Q: The target is an ABM domain-containing protein from the Bacteroidota/Chlorobiota group: MNRILFQINYDVFPDKREEYIQTIKELESYMRSHTDHNYMVVEDKNKTNSFTEVYILKDEAEFDGMEDEMDDTIYSLTTKILSQYVVDGKTRYSTFYEVN

The starting antibody Fv, numbered sequentially along each chain, is: VH: DVQLQESGPSLVKPSQTLSLTCSVTGDSNSFLYFSWIRKFPGNRLEYMGYVGLLGKTHYNPSLKSRISITRDTSKNQYYLDLNSVTTEDTATYYCANQYQGYWGQGTLVTVSA VL: DIVLTQSPATLSVTPGNSVSLSCRASQSVGDLLHWYQQKSHESPRLLIKAADMRESGIPSRFSGSGSGTDFTLSINSVETEDFGMYFCQQLQQLPSTFGGGTKLEIK

Co-folded model of the target and the binder:
């Protein structure tokens, strides 16, 4: 039916940028090996250190199940990112439906 | 500023279900993982479980099938249900976002006949 | 489950002196270990995250060190406001677990 775009945006401390990039690349590589999610991480062209994790899901069922693939490795890498690199640990998320 | 506040009964009878609500104010839906943690008499802390952004849960195996954690994104509220309580479930219950150090003030729940 | 063992259980200190609190894990937790302070009738207060990262607003007399299985919280020149309970928490593996605590009290 309609595809779903799910985004998680956050700001990373400038002095933690290199550590963040290393950790998020490790998470991205692990997810490619262990999940089927269409996933990428991007940086805002006009706002340095503003990063967005992007998921493109086929339908509502894939979206509802996307957290089901969490294991100890994904949990620990996500915990490290949110607790150590993200300003105030705050995220912003948005969900969009493809217009047909 | 984000604030967390627990609410619910302070007294529950054995074999009943303990039901608590955590209300989050000051910032809507900024936490990916939201946890319930309890502190027993004698200062022992126990992680009870979490609920993720999309509703996926993890529960401490020590609580088995007795626990349910849910969220209502539209109300910015998080819920704990603990079934079949005994006097050993007497504790102070906290909601928390453990990654950022945000904790509610806690609510003491006594399980007594 | 990963067991965290805190020692000593109670630590009596005269203000102005320095102390160290220990947290030992039954298996490696990398650096995913937090330290909390809890005073009577208050919720836990995060002091140190990820073994050695001091939270904003926490006085510099607090510091953390260690990785893997052995962790230390150090308080240099203890002040009267520092007395209370101290807990460690590991976030490396589910279920997350806490130590039994160290009570810091005035000598």
């Amino acid at each position: 039916m309609n595809r779903i775009l799910f985004q998680i945006n956050y700001d990373v401390f400038p002095d933690k940028r290199e550590e963040y990039i290393q950790t998020i690349k490790e998470l991205e590589s692990y997810m490619r090996s262990h999940t089927d999610h269409n996933y990428m991480v991007v940086e805002d062209k006009n706002k340095t250190n503003s990063f967005t994790e992007v998921y493109i899901l086929k339908d509502e069922a894939e979206f509802d199940g996307m957290e089901d693939e969490m294991d100890d490795t994904i949990y620990s890498l996500t915990t490290k990112i949110l607790s150590q690199y993200v300003v105030d640990g705050k995220t912003r998320y948005s969900t969009f439906y493809e217009v047909n | 500023d984000v604030q967390l506040q627990e609410s619910g009964p302070s007294l529950v009878k054995p074999s009943q279900t303990l039901s608590l609500t955590c209300s989050v104010t000051g910032d809507s839906n900024s936490f990916l993982y939201f946890s319930w943690i309890r502190k027993f008499p004698g200062n022992r802390l126990e992680y009870m479980g979490y609920v993720g952004l999309l509703g996926k849960t993890h529960y401490n195996p020590s609580l088995k099938s007795r626990i349910s954690i849910t969220r209502d994104t539209s109300k910015n509220q998080y819920y704990l249900d603990l079934n079949s309580v005994t006097t050993e479930d007497t504790a102070t219950y906290y909601c928390a976002n453990q990654y950022q150090g945000y904790w509610g003030q806690g609510t003491l729940v006594t399980v007594s006949a | 489950d990963i067991v965290l063992t805190q020692s000593p259980a109670t630590l009596s200190v005269t203000p102005g002196n320095s102390v160290s609190l220990s947290c030992r894990a039954s298996q490696s937790v990398g650096d995913l270990l937090h330290w909390y302070q809890q005073k009577s009738h208050e919720s836990p207060r995060l002091l140190i995250k990820a073994a050695d990262m001091r939270e904003s607003g926490i006085p510099s007399r607090f510091s953390g060190s260690g990785s893997g299985t052995d962790f230390t919280l150090s308080i240099n020149s203890v002040e009267t406001e520092d007395f209370g309970m101290y807990f460690c928490q590991q976030l490396q593996q589910l279920p997350s677990t806490f130590g039994g605590g160290t009570k810091l009290e005035i000598k």

A: Nothing here is measured; all structures and effects on binding are computed predictions.

Q: The first trial pairs L53I in the heavy chain (H:) with L32E in the light chain (L:). What happens?

A: The pair is predicted to be tolerated. H:Ile53 keeps leucine's contacts with the target's Phe6, Tyr93 and Glu67 (target residues carry no prefix). L:Glu32 trades packing on Lys80 for hydrogen bonds to Ser83 and Gln84, while H:Gly55 loses its backbone bond to Glu67. With no net gain, the start remains the working design.

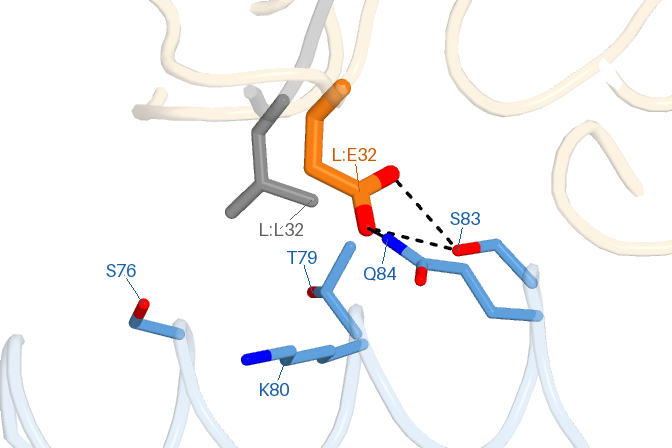
L:L32E near Thr79, Lys80, Ser83 and Gln84, with the old side chain gray, the new one orange and target residues blue. In every panel, a dashed line is a polar contact in that particular model; some don't hold up in repeat predictions, and the text doesn't count them.

Q: What about L:L32Y?

A: This swap is predicted to be damaging and is dropped. The CDR-L1 leucine lies against Thr79 and Lys80; tyrosine keeps Lys80 but leaves Thr79 for Ser76, bonding to its backbone. The bulky ring may fit this helical surface less well.

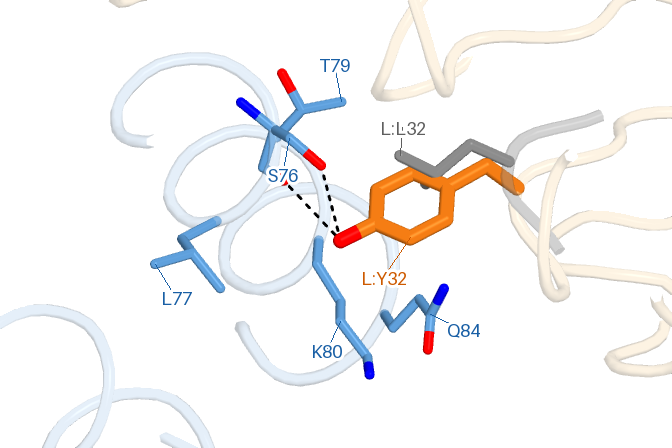
L:L32Y beside Ser76, Thr79 and Lys80.

Q: And H:S30F with H:L32V, in CDR-H1?

A: Together they are predicted to be damaging. Phenylalanine rests on Gly89 and Lys90 but loses serine's hydrogen bonds to Thr91. The shorter valine meets Leu82 instead of Ile8 and Thr91, and H:Asn29 leaves Tyr93. The loop seems to lose its hold on the target's strand, though either swap could be responsible.

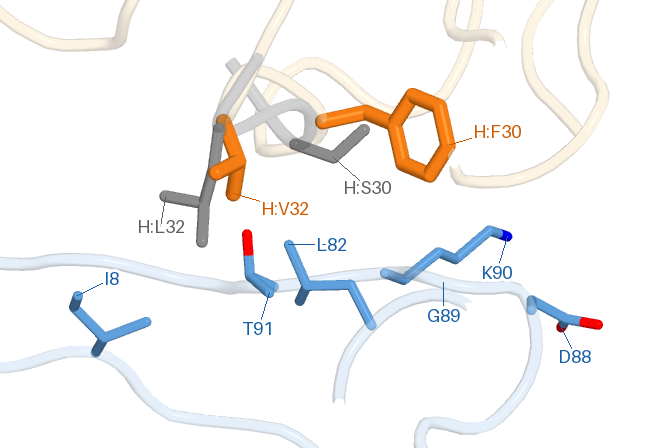
H:S30F and H:L32V with Ile8, Leu82, Lys90 and Thr91.

Q: How does H:G52L fare, in CDR-H2?

A: It is predicted to be advantageous and enters the working design. Glycine hardly reaches Glu67, whereas leucine packs against it, plausibly filling space beside the residue this loop's backbone already grips. Meanwhile, H:Leu32 exchanges its Ile8 contact for a backbone bond to Tyr93.

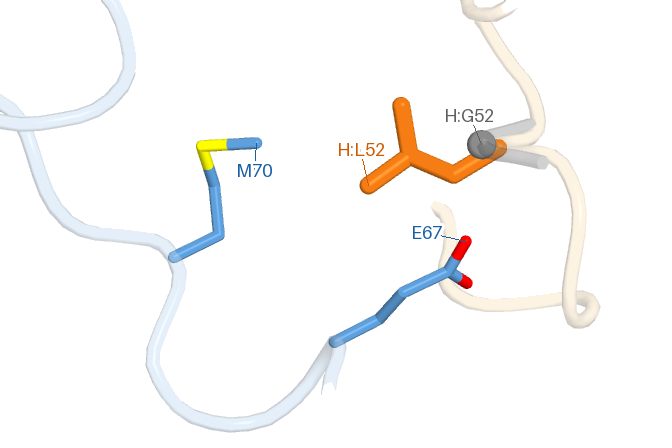
H:G52L next to Glu67 and Met70.

Q: Suppose H:L52G reverses that, alongside L:Q92E?

A: The combination is predicted to be tolerated, but is not adopted. Packing from H:52 onto Glu67 fades, L:Glu92 loses glutamine's hydrogen bond to Ser76, and H:Lys56 loses a salt bridge with Asp68. New packing elsewhere, on Lys90 and Ile8, may compensate, but the contacts don't fully explain the result.

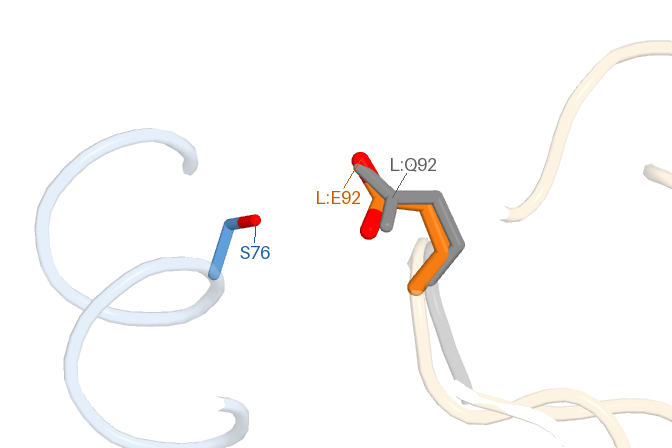
L:Q92E beside Ser76.

Q: What comes of L:L32E with L:K49S?

A: This pair is predicted to be neutral, so the working design stands. L:Glu32 replaces packing on Gln84 with hydrogen bonds to Ser83 and Gln84. The short framework serine loses lysine's bond to the Ser83 backbone. Polar gains and losses may roughly cancel.

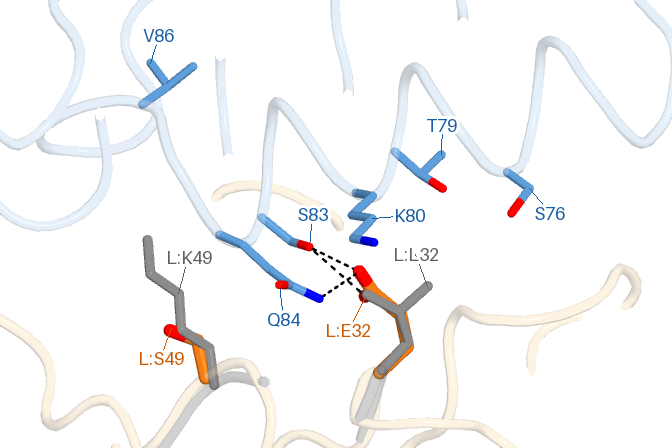
L:L32E and L:K49S near Ser83 and Gln84.

Q: Next is H:Y33F with H:L52A.

A: That trial is predicted to be damaging. H:Phe33 keeps Leu82 but shifts from Tyr75 to Met70 and Thr78, and L:Leu91 loses its backbone bond to Tyr75. Alanine only grazes Glu67. Both swaps remove atoms from the interface, and their effects can't be separated.

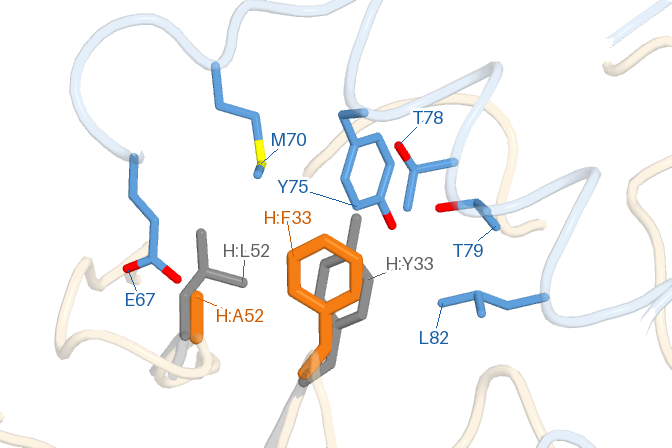
H:Y33F and H:L52A among Glu67, Met70, Tyr75, Thr78 and Leu82.

Q: Does H:N29Q change anything?

A: It is predicted to be tolerated, and is not kept. In this model the CDR-H1 asparagine just brushes Thr91 and Tyr93, while the longer glutamine reaches Arg92, apparently to little effect.

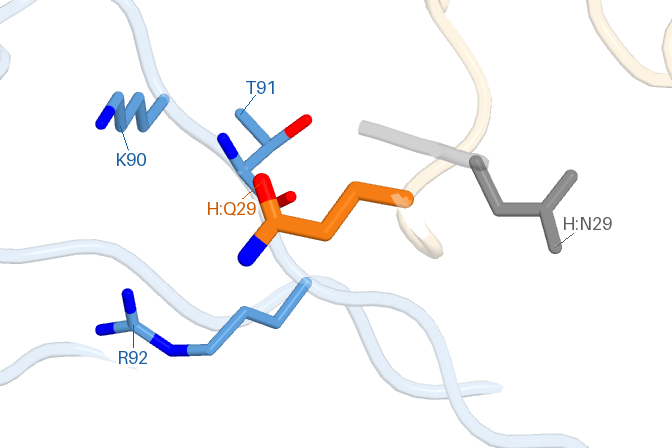
H:N29Q near Thr91 and Arg92.

Q: What do H:Y99H and H:Q100R do in CDR-H3?

A: They are predicted to be advantageous, and both join the working design. The smaller histidine gives up Tyr75, keeps Thr79 and adds Leu82. Arginine hydrogen-bonds to the backbone of Asp88 rather than Gly89, and extends the packing to Lys90. H:Leu52 also gains Met70, and L:Leu91 gains Thr79. The interface may settle more snugly, but neither swap can be credited alone.

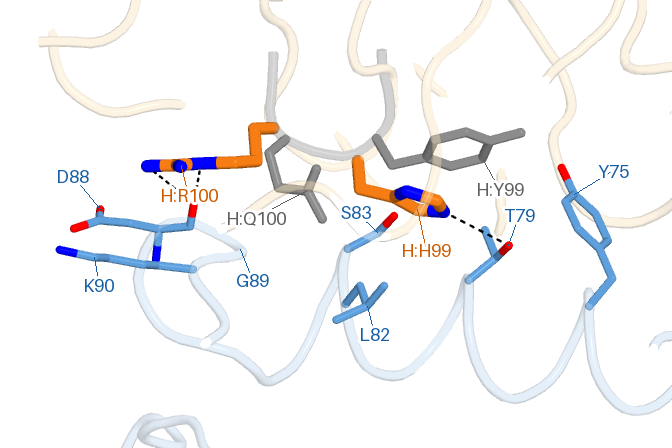
H:Y99H and H:Q100R with Tyr75, Thr79, Leu82, Asp88, Gly89 and Lys90.

Q: And H:N29Q on this background?

A: The swap is predicted to be neutral and is left out. Asparagine here packs on Tyr93 and makes a backbone hydrogen bond with it, while glutamine holds no lasting contact. Those contacts therefore seem dispensable.

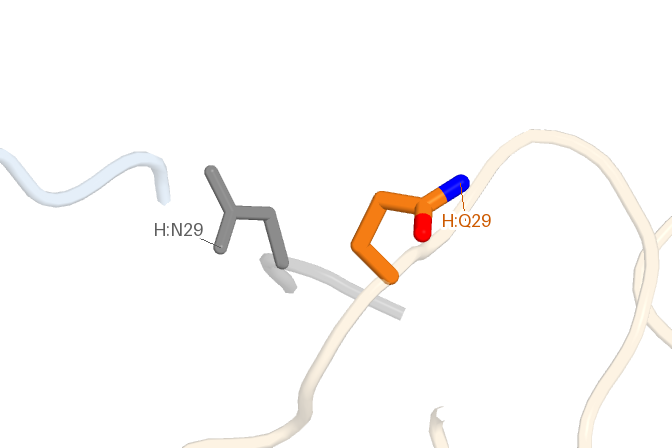
H:N29Q, with the old binder laid onto the new pose and no target residue close enough to draw.

Q: How about H:L52I?

A: Isoleucine is predicted to be damaging. It still meets Glu67 but loses leucine's contact with Met70. The two are equally large and hydrophobic, so shape probably matters: isoleucine branches closer to the backbone.

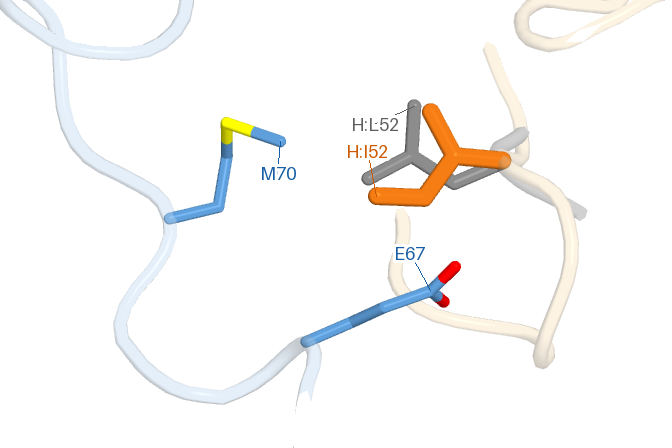
H:L52I beside Glu67 and Met70.

Q: And H:L52S?

A: Serine is predicted to be severely damaging. It hydrogen-bonds to Glu67, but leucine's packing on Glu67 and Met70 disappears. H:Leu53 and L:Leu91 also lose backbone bonds, and H:Tyr33 leaves Leu82. A small polar group seems a poor substitute for nonpolar bulk that may steady neighbouring contacts.

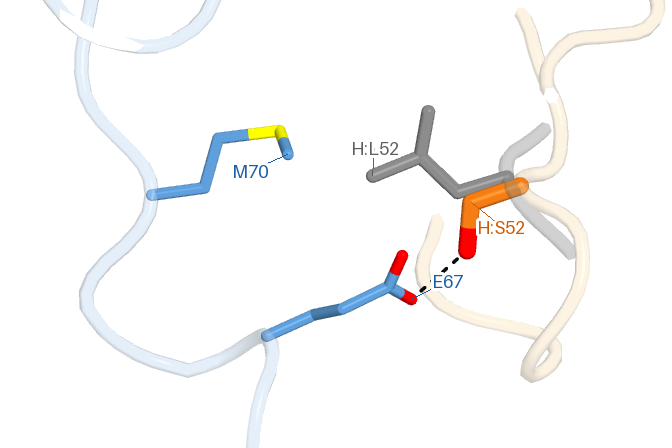
H:L52S beside Glu67 and Met70.

Q: What if H:N29Q comes with L:D31L?

A: This pairing is predicted to be advantageous, and the working design takes both. H:Gln29 bonds to the Tyr93 backbone without asparagine's packing. In CDR-L1, leucine packs on Gln84 where aspartate made a hydrogen bond, and L:Met53 gains Phe13, although contacts with Ser83 and Thr79 slip elsewhere. Since H:N29Q alone is neutral, L:D31L probably drives the gain, perhaps by sparing a charge from partial burial.

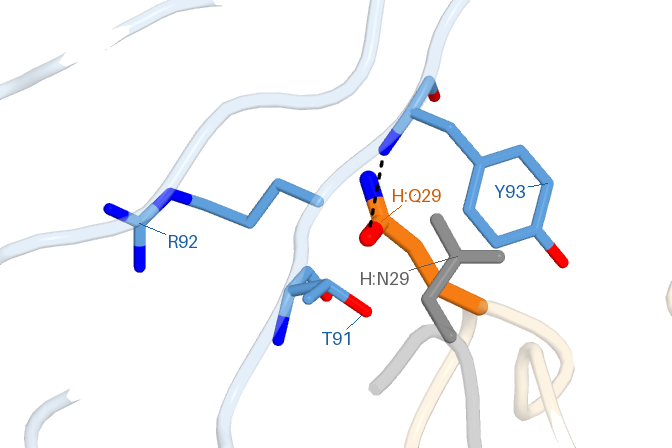
H:N29Q with Thr91, Arg92 and Tyr93.

Q: What follows from H:Y50I with H:R100P?

A: These swaps are predicted to be damaging. H:Tyr50 rests on Tyr75 and H:Arg100 on Gly89 and Lys90, and neither replacement keeps a stable contact. Removing the positive charge near Lys90 apparently can't offset the lost packing, and proline may also distort CDR-H3.

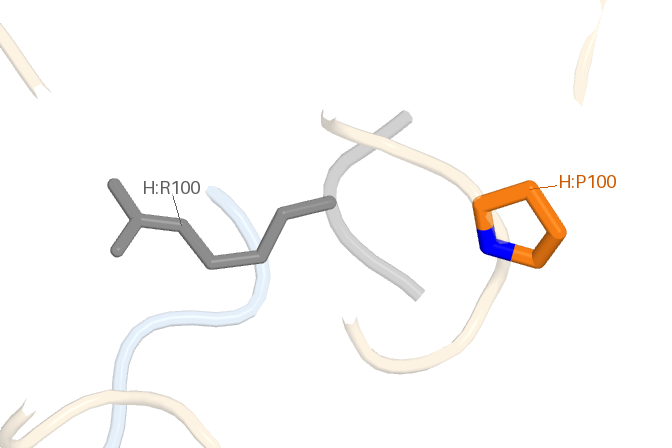
H:R100P, with the old binder laid onto the new pose and no target residue within drawing range.

Q: And H:L52G with H:K56G?

A: Here the pair is predicted to be strongly damaging. H:Gly56 keeps the backbone bond to Glu67, but both side chains' packing on that residue goes, along with leucine's on Met70. H:Tyr33 moves from Tyr75 to Met70. H:L52G is tolerated in an earlier pairing, so losing lysine as well, or the changed background, may explain the severity.

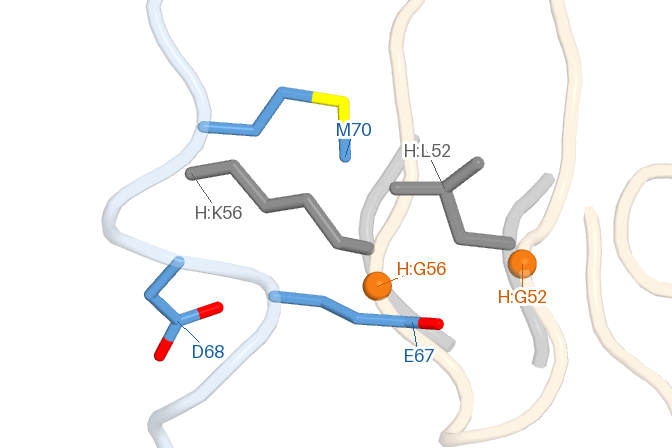
H:K56G and H:L52G near Glu67, Asp68 and Met70.

Q: What about L:L31I with L:K49L?

A: The trial is predicted to be damaging, so neither is kept. Isoleucine scarcely reaches Gln84, which leucine covers, while L:Leu49 packs on Ser83, which lysine now only skims. Despite new hydrogen bonds to Thr91 and Thr79, H:Leu52 loses Met70, H:Arg100 loses Lys90 and L:Leu32 loses Gln84. That lost packing may outweigh the gains.

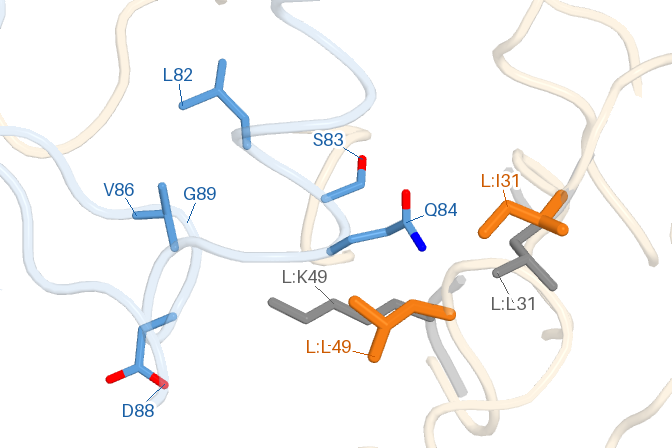
L:K49L and L:L31I around Leu82, Ser83 and Gln84.

Q: Which design is best overall?

A: The one carrying H:N29Q, H:G52L, H:Y99H, H:Q100R and L:D31L. It is predicted to be strongly advantageous over the start, with a confidently modelled interface.

Its sequence is: VH: DVQLQESGPSLVKPSQTLSLTCSVTGDSQSFLYFSWIRKFPGNRLEYMGYVLLLGKTHYNPSLKSRISITRDTSKNQYYLDLNSVTTEDTATYYCANQHRGYWGQGTLVTVSA VL: DIVLTQSPATLSVTPGNSVSLSCRASQSVGLLLHWYQQKSHESPRLLIKAADMRESGIPSRFSGSGSGTDFTLSINSVETEDFGMYFCQQLQQLPSTFGGGTKLEIK

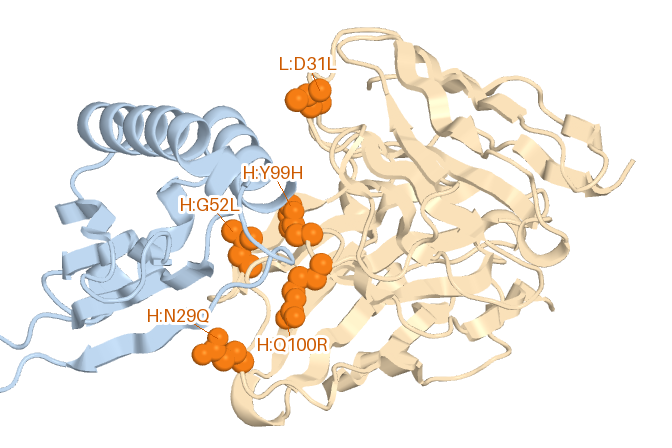
The whole final complex, with the target pale blue, the binder pale orange and side chains that differ from the start as orange spheres.

Q: So what does this target want from a binder?

A: The predictions favor close packing around a hydrogen-bonded CDR-H2. The backbone of H:53 to H:56 grips Glu67, while H:Leu53 covers Phe6 and Tyr93, and H:Leu54 covers Phe63 and Met66. The clearest preference is leucine at H:52, spanning Glu67 and Met70.

Along the helix from Tyr75 to Gln84, they favor keeping H:Tyr33 and H:Tyr50, with leucine at L:31 against Gln84. Histidine at H:99 and arginine at H:100 are favored as a pair, reaching Thr79, Leu82 and the Gly89–Lys90 loop. H:29 accepts asparagine or glutamine, and L:32 accepts leucine or, in the pairings tried, glutamate.

They disfavor serine or isoleucine at H:52, tyrosine at L:32, and stripping the side chains from H:52 and H:56 together. Phenylalanine at H:30, proline at H:100 and isoleucine at L:31 are also suspect, though each appears only alongside another swap. Across these models, a new hydrogen bond does not reliably repay lost packing.